Design review of a nanobody against ThiS

A glycine ends the chain of the thiamine biosynthesis protein ThiS, and in this family it is the residue that carries sulfur. The target here is ThiS from Bifidobacteriaceae, and the site runs from that glycine's tail across neighbouring strands and loops to a short helix. All structures and binding effects described here come from computation, and none is an experimental result.

Target sequence: MQIVVNGEIVEAQDGLTVAQLIAQRYGSDAGLGIAVAIGDDVLSRAQWESAVICDGNQIEILSAVQGG

Starting nanobody (VHH): QVQLQESGGGSVQAGGSLTLSCAASGYTGIPVLDGWFRQAPGKENEGVAAIEVIDGDTTYADSVKGRFTISRDNAKDTVYLRMNSLKPEDTAIYYCASLSLDRRTRKGGEYWGQGTQVTVSS

Folding the sequences together gives this model.
Amino acid sequence: MQIVVNGEIVEAQDGLTVAQLIAQRYGSDAGLGIAVAIGDDVLSRAQWESAVICDGNQIEILSAVQGG
Amino acid sequence: QVQLQESGGGSVQAGGSLTLSCAASGYTGIPVLDGWFRQAPGKENEGVAAIEVIDGDTTYADSVKGRFTISRDNAKDTVYLRMNSLKPEDTAIYYCASLSLDRRTRKGGEYWGQGTQVTVSS
């Protein structure tokens, strides 16, 4: 399926969850300072494992990164 | 633009307590996640605690669990870090950070304060 992540078109496997997307980008032990929205809906960290991404979803990953 | 102002830093002896505050202003979108990060001399920036604005869910670094508490006053857009049982290893510059989502563009924004020094002496 095709989705949009932070404004970029990305090919993703069907059935991908938000938790899996975050693990792919930041590792399975993703740290503090990550937030996710799908469209206008902000998802809490508790929702990530149950939130299934659908074709055409527009996903914004917000991260606090400072330093090296 | 979003501006973040930290306060409450200072020097304390080991075992002491401090409470940091971070007042935010100028949000043009929805605040989503606020957090505290710290950087000790010669070390990388590390996350300390975070709070989700909508539901109040909190996450802590293992090194501070049970000693630090993050909270947020949503009416004042102010986040706090209560630090108890301080150790010399907690000595660092502490930064508050806020992640927000622009309602119109749906783009995320990352904002940082200037930092406040916390020094814990033996």

Numbering is sequential along each chain and follows no antibody scheme. At the start, the binder's CDR1 and CDR2 loops cover target Leu32, Gly33, Val42, Ser44 and Arg45. CDR3 meets target Ala37, Gly39, Asp40 and much of the stretch from Glu60 to Val65, while framework Phe37 and Trp112 rest against target Ala64. Every swap is in the binder.

Step 1, L33I/A97V, ranks far worse than the starting design, which stays in place. Binder Leu33 in CDR1 lies against target Gly33, and Ala97 at the base of CDR3 only grazes target Ala64. The variant cannot be placed reliably on the target. Both new side chains branch close to the backbone and may disturb their loops, but neither can be singled out.

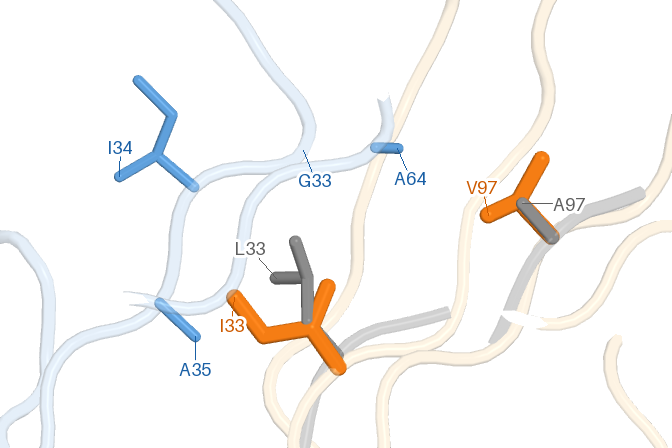
L33I/A97V near target Gly33, Ile34, Ala35 and Ala64, with old side chains gray, new ones orange and target residues blue. These views use one predicted model apiece and draw its polar contacts as dashes; the description keeps to bonds found in a majority of the models.

Step 2, I30L/G109S, ranks better and becomes the best design so far. In CDR1, Leu30 brushes target Val42, where isoleucine has no lasting contact. In CDR3, Ser109 skims target Leu62 just as glycine does. Elsewhere, binder Leu33 gains target Ile34 and Ala35, while binder Leu101 leaves target Ala37. The benefit may come indirectly, from how the loops settle.

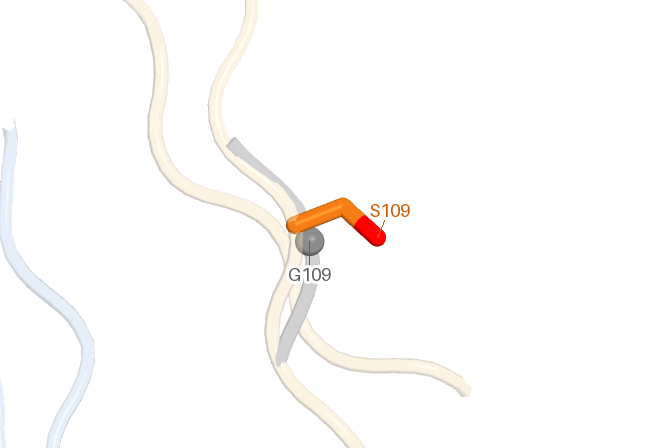
G109S, with no target residue close enough to be drawn.

With R106D in step 3, the design ranks worse, so arginine stays. Arg106 in CDR3 rests on target Gly39 and forms a salt bridge with target Asp40. Aspartate makes only glancing contact with these and with target Glu60. The likely cost is the lost bridge, together with a negative charge placed beside acidic residues.

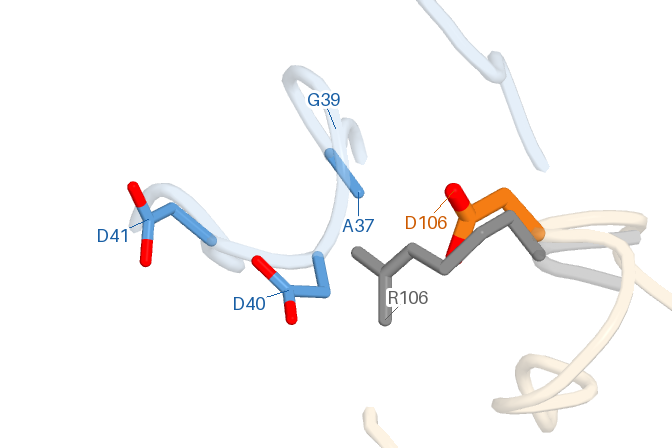
R106D beside target Ala37, Gly39, Asp40 and Asp41.

Step 4 tries L33Y/R106Y, which ranks worse and is dropped. Binder Tyr33 keeps leucine's contacts with target Gly33, Ile34 and Ala35 and adds a hydrogen bond to the Gly33 backbone. Binder Tyr106 lies against target Gly39 and Asp40 but cannot form the salt bridge, and binder Trp112 loses its packing against target Gln66. The missing charge would fit step 3, though Tyr33 may contribute.

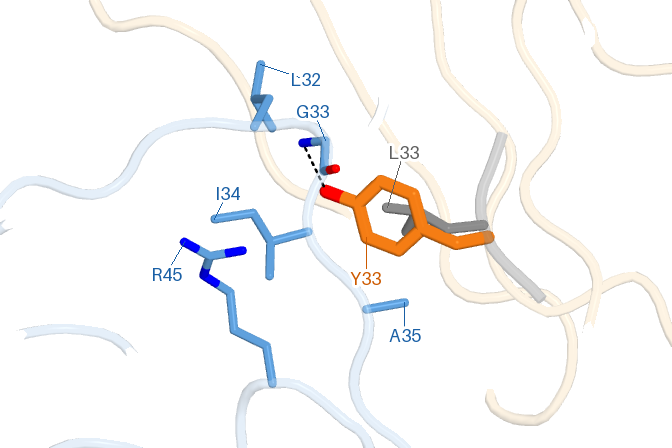
L33Y among target Leu32, Gly33, Ile34, Ala35 and Arg45.

D55Y, the single swap of step 5, ranks better and is carried forward. Asp55 in CDR2 hardly reaches target Ser44. Tyrosine spreads over target Val42, Leu43 and Ser44 and hydrogen bonds to the Val42 backbone. Binder Glu52 and Asp57 also gain hydrogen bonds to target Ser44, and binder Phe37 meets target Leu32. A broad ring with a polar tip seems to suit a loop offering both nonpolar surface and exposed backbone.

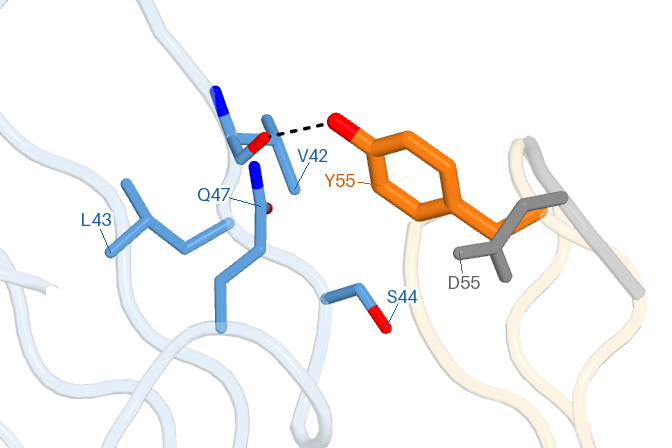
D55Y with target Val42, Leu43, Ser44 and Gln47.

In step 6, S100I/E110D ranks better, and both CDR3 swaps join the best design so far. Position 100 only skims target Leu62 either way. Binder Glu110 lies against target Val65 and hydrogen bonds to its backbone, whereas Asp110 sits on target Ala64 and bonds to the backbones of both Val65 and Gln66. Binder Leu99 gains target Ile34 as binder Leu33 gives up Ala35. The shorter acid plausibly fits the tail better, but Ile100 may also help by shaping the loop.

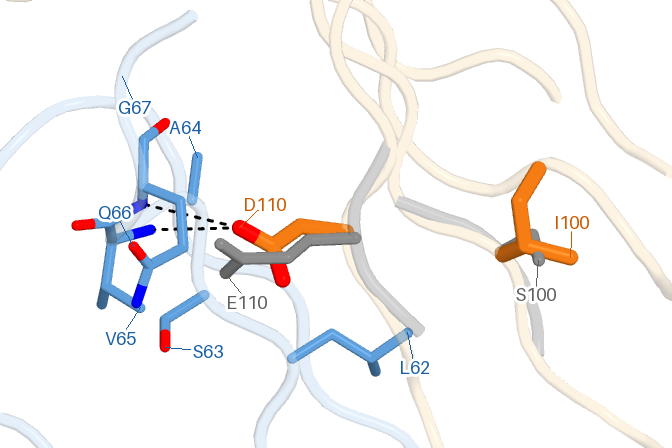
S100I/E110D along the target stretch from Leu62 to Gly67.

Step 7 brings L101V/R103Y to CDR3, ranks far worse and is discarded. Binder Leu101 leans on target Glu60, while the shorter valine merely grazes target Leu62. Position 103 has no lasting contact in either form. Binder Val32, Tyr55 and Arg106 also lose their packing against target Val42, Leu43 and Gly39, respectively, which suggests a disturbance spreading well beyond the swaps.

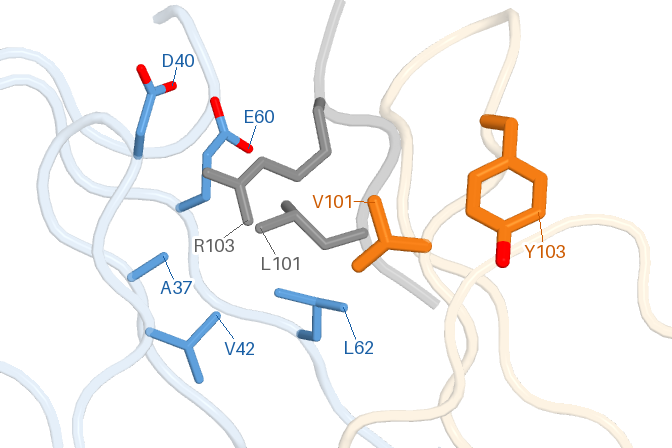
L101V/R103Y with target Ala37, Asp40, Val42, Glu60 and Leu62.

After I54L in step 8, the design ranks about the same, and Ile54 is retained. Either side chain at this CDR2 position rests on target Val42, and binder Leu33 regains target Ala35 without evident benefit. The contact appears to accept both nonpolar shapes.

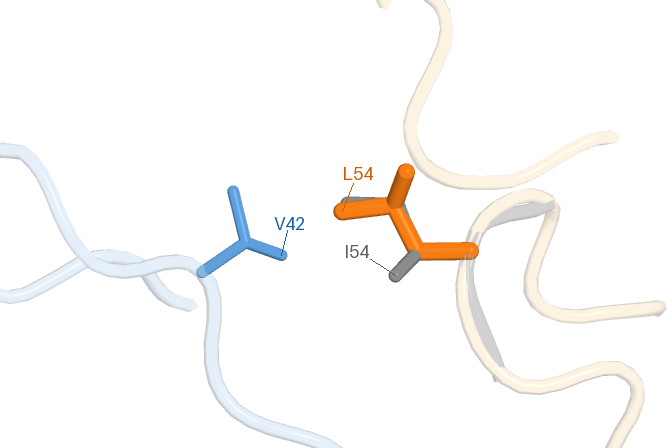
I54L next to target Val42.

Step 9, I54L/T59S, ranks roughly level with the best design so far and is not adopted. Binder Leu54 again meets target Val42. Thr59 in CDR2 lies against target Leu32, whereas serine, a methyl group smaller, only brushes target Leu32 and Arg45. Binder Phe37 loses target Leu32 and binder Trp112 loses target Gly67, so these contacts seem to have some slack.

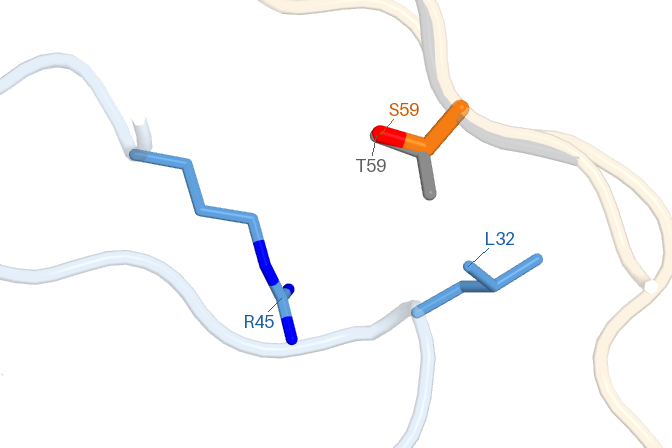
T59S near target Leu32 and Arg45.

L99N/G108H ranks far worse in step 10 and is set aside. Leu99 in CDR3 nestles among target Ile34, Leu62, Ser63 and Ala64, and the backbone of binder Gly108 hydrogen bonds to target Glu60. No dependable arrangement emerges for the variant. Asparagine may be too polar for that patch, and histidine may crowd a position or restrict a backbone suited to glycine.

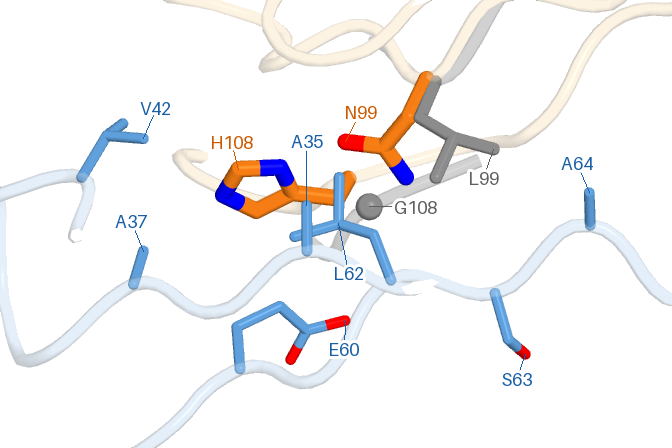
L99N/G108H laid onto the earlier design's pose, with target Ala35, Ala37, Val42, Glu60 and Leu62 to Ala64.

Step 11 pairs L33I/A50V and ranks worse, so neither is kept. Binder Ile33 touches target Ala35 in place of leucine's Gly33 and Ile34. In CDR2, Val50 meets target Leu32 as alanine does. Binder Phe37 and Leu99 lose target Leu32 and Ile34, respectively, and binder Asp110 loses its bond to target Gln66. The added branching may shift how the binder sits.

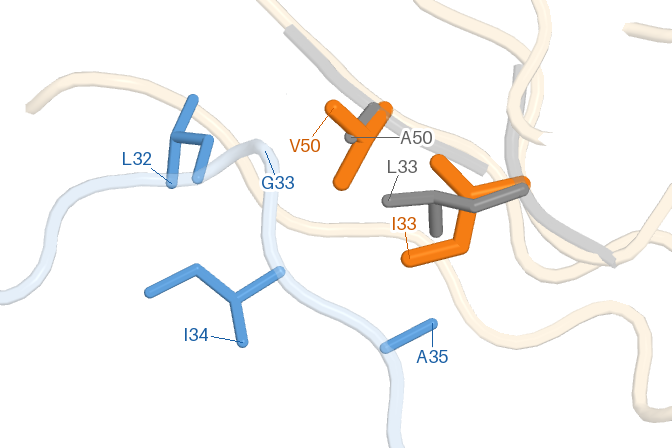
L33I/A50V beside target Leu32, Gly33, Ile34 and Ala35.

In step 12 the swaps are V32L/G108P, and the result ranks far worse and is dropped. Val32 in CDR1 rests on target Val42, and binder Gly108 bonds through its backbone to target Glu60, but the variant's placement is too uncertain to compare contacts. Proline has no amide hydrogen and constrains the backbone, making it a reasonable but unproven suspect.

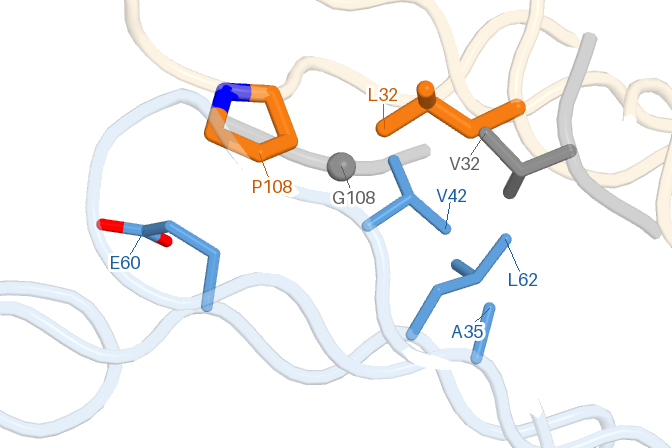
V32L/G108P with target Ala35, Val42, Glu60 and Leu62.

Step 13, L33F/L101I, ranks far worse, and both leucines stay. Binder Leu33 covers target Gly33 and Ile34, and binder Leu101 meets target Glu60. The variant yields no trustworthy complex, so contacts cannot explain the result. Both replacements are nonpolar, which suggests that shape matters at one or both positions.

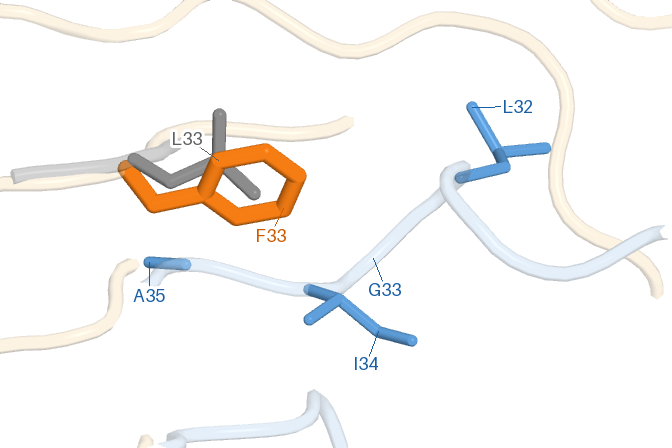
L33F near target Leu32, Gly33, Ile34 and Ala35.

Exchanging neighbours with V32L/L33V in step 14 ranks worse and is not carried forward. Binder Leu32 keeps target Val42 and adds Ala35 and Leu62, while binder Val33 trades target Gly33 and Ile34 for Ala35. Binder Leu99 gains target Gly33, but binder Phe37, Tyr55 and Asp110 lose their links to target Leu32, Leu43 and Gln66, respectively. Extra local packing apparently fails to offset the losses. Since V32L still allows a defined complex here, suspicion in step 12 leans further toward proline.

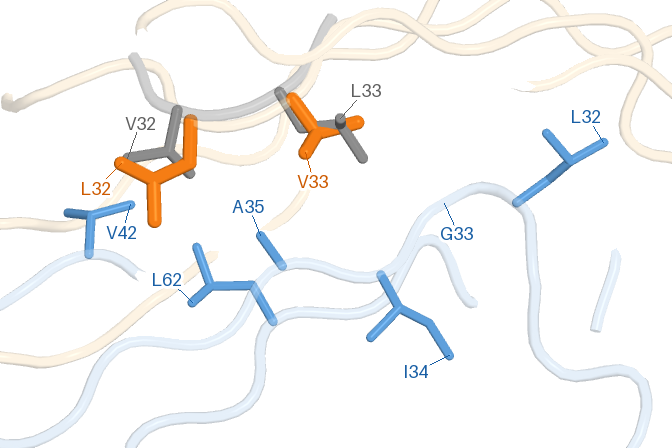
V32L/L33V with target Leu32 to Ala35, Val42 and Leu62.

With L99F/D110T, step 15 ranks far worse and is discarded. Binder Phe99 keeps target Leu62, Ser63 and Ala64 but meets Gly33 instead of Ile34. Binder Thr110 only grazes target Ser63, without aspartate's bonds to the tail. Binder Trp112 loses its packing against target Gln66 and Gly67, and binder Phe37 leaves target Leu32. A looser hold on the tail is a likely cause, and either swap could bring it about.

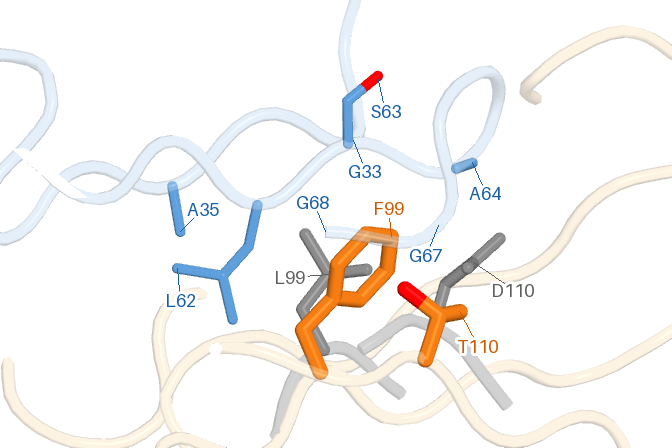
L99F/D110T with target Gly33, Ala35, Leu62 to Ala64, Gly67 and Gly68.

Step 16 makes T59E/D110G, which ranks worse and is left behind. Binder Glu59 keeps target Leu32 and adds a salt bridge to target Arg45, but Gly110 has no lasting contact with the tail. Binder Phe37 and Ala50 lose target Leu32, and binder Trp112 no longer packs against target Gln66. Whatever the new bridge offers seems too little to cover these losses.

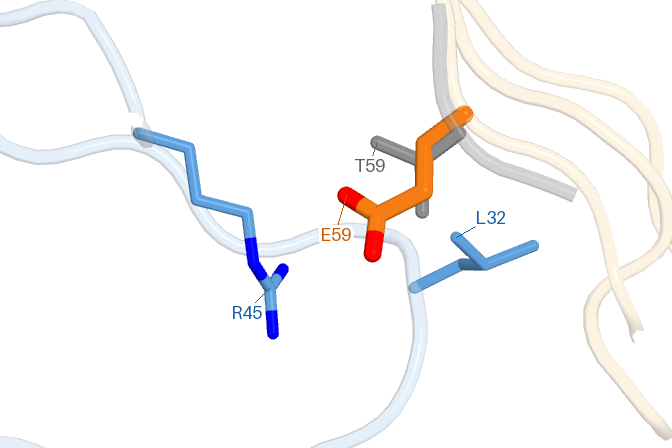
T59E beside target Leu32 and Arg45.

In step 17, A50V/L99A ranks far worse, leaving the best design so far unchanged. Binder Val50 still meets target Leu32, but Ala99 retains only target Leu62, giving up Ile34, Ser63 and Ala64. Binder Asp110 loses its hydrogen bonds to the tail, although it gains target Ser63 and binder Trp112 gains target Val65. The small alanine probably leaves a gap at the centre of the interface, though Val50 may share the blame.

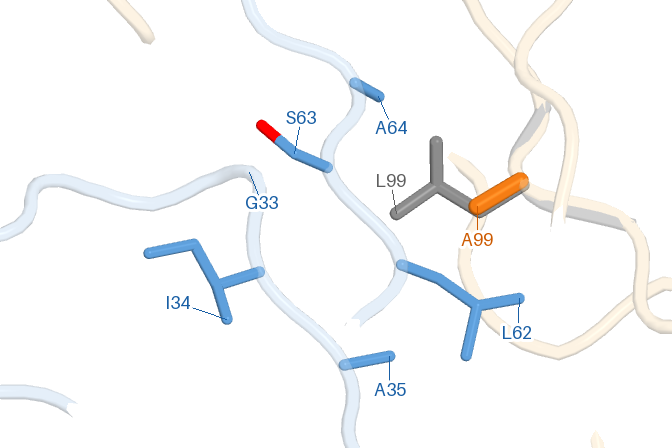
L99A among target Gly33 to Ala35 and Leu62 to Ala64.

The best design overall is the one from step 6, carrying I30L/D55Y/S100I/G109S/E110D. It ranks far better than the start, and its interface is predicted with confidence.

Final sequence: QVQLQESGGGSVQAGGSLTLSCAASGYTGLPVLDGWFRQAPGKENEGVAAIEVIYGDTTYADSVKGRFTISRDNAKDTVYLRMNSLKPEDTAIYYCASLILDRRTRKGSDYWGQGTQVTVSS

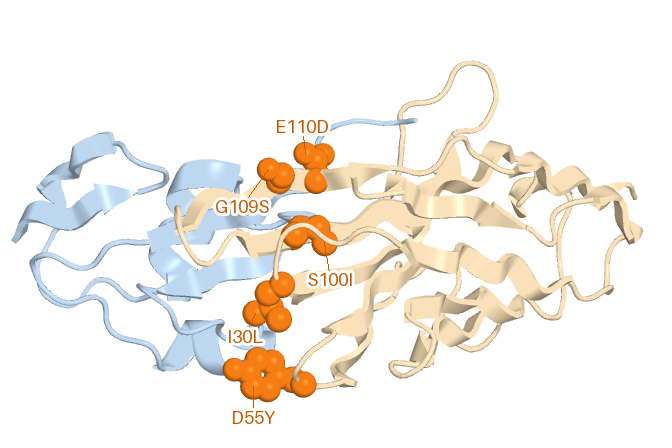
The whole final complex, with the target pale blue, the binder pale orange and side chains that differ from the start as orange spheres.

The predictions favor a binder with a closely fitted nonpolar centre and polar anchors around it. In the centre, they favor leucine at binder position 99 against target Ile34 and Leu62 to Ala64, at 33 over target Gly33 and Ile34, and at 101 beside target Glu60. Every variant replacing one of these leucines ranks worse or far worse, though always with a second swap present.

Around that centre, single swaps give the clearest support to binder Tyr55, whose ring and hydrogen bond engage target Val42 to Ser44, and to binder Arg106, whose positive charge faces target Asp40. Along the target's tail, the favored arrangement has the short binder Asp110 bonding to the Val65 and Gln66 backbones, with aromatic framework residues Phe37, Trp112 and Tyr95 lining the route from target Ala64 to Gly68. Binder positions 54 and 59 tolerate the conservative swaps tried.

For predicted binding, the changes to avoid are removing the positive charge at binder position 106, reshaping the central leucines, replacing Gly108 with a bulky or rigid residue, and giving up the hydrogen bonds to the tail in exchange for a new contact elsewhere.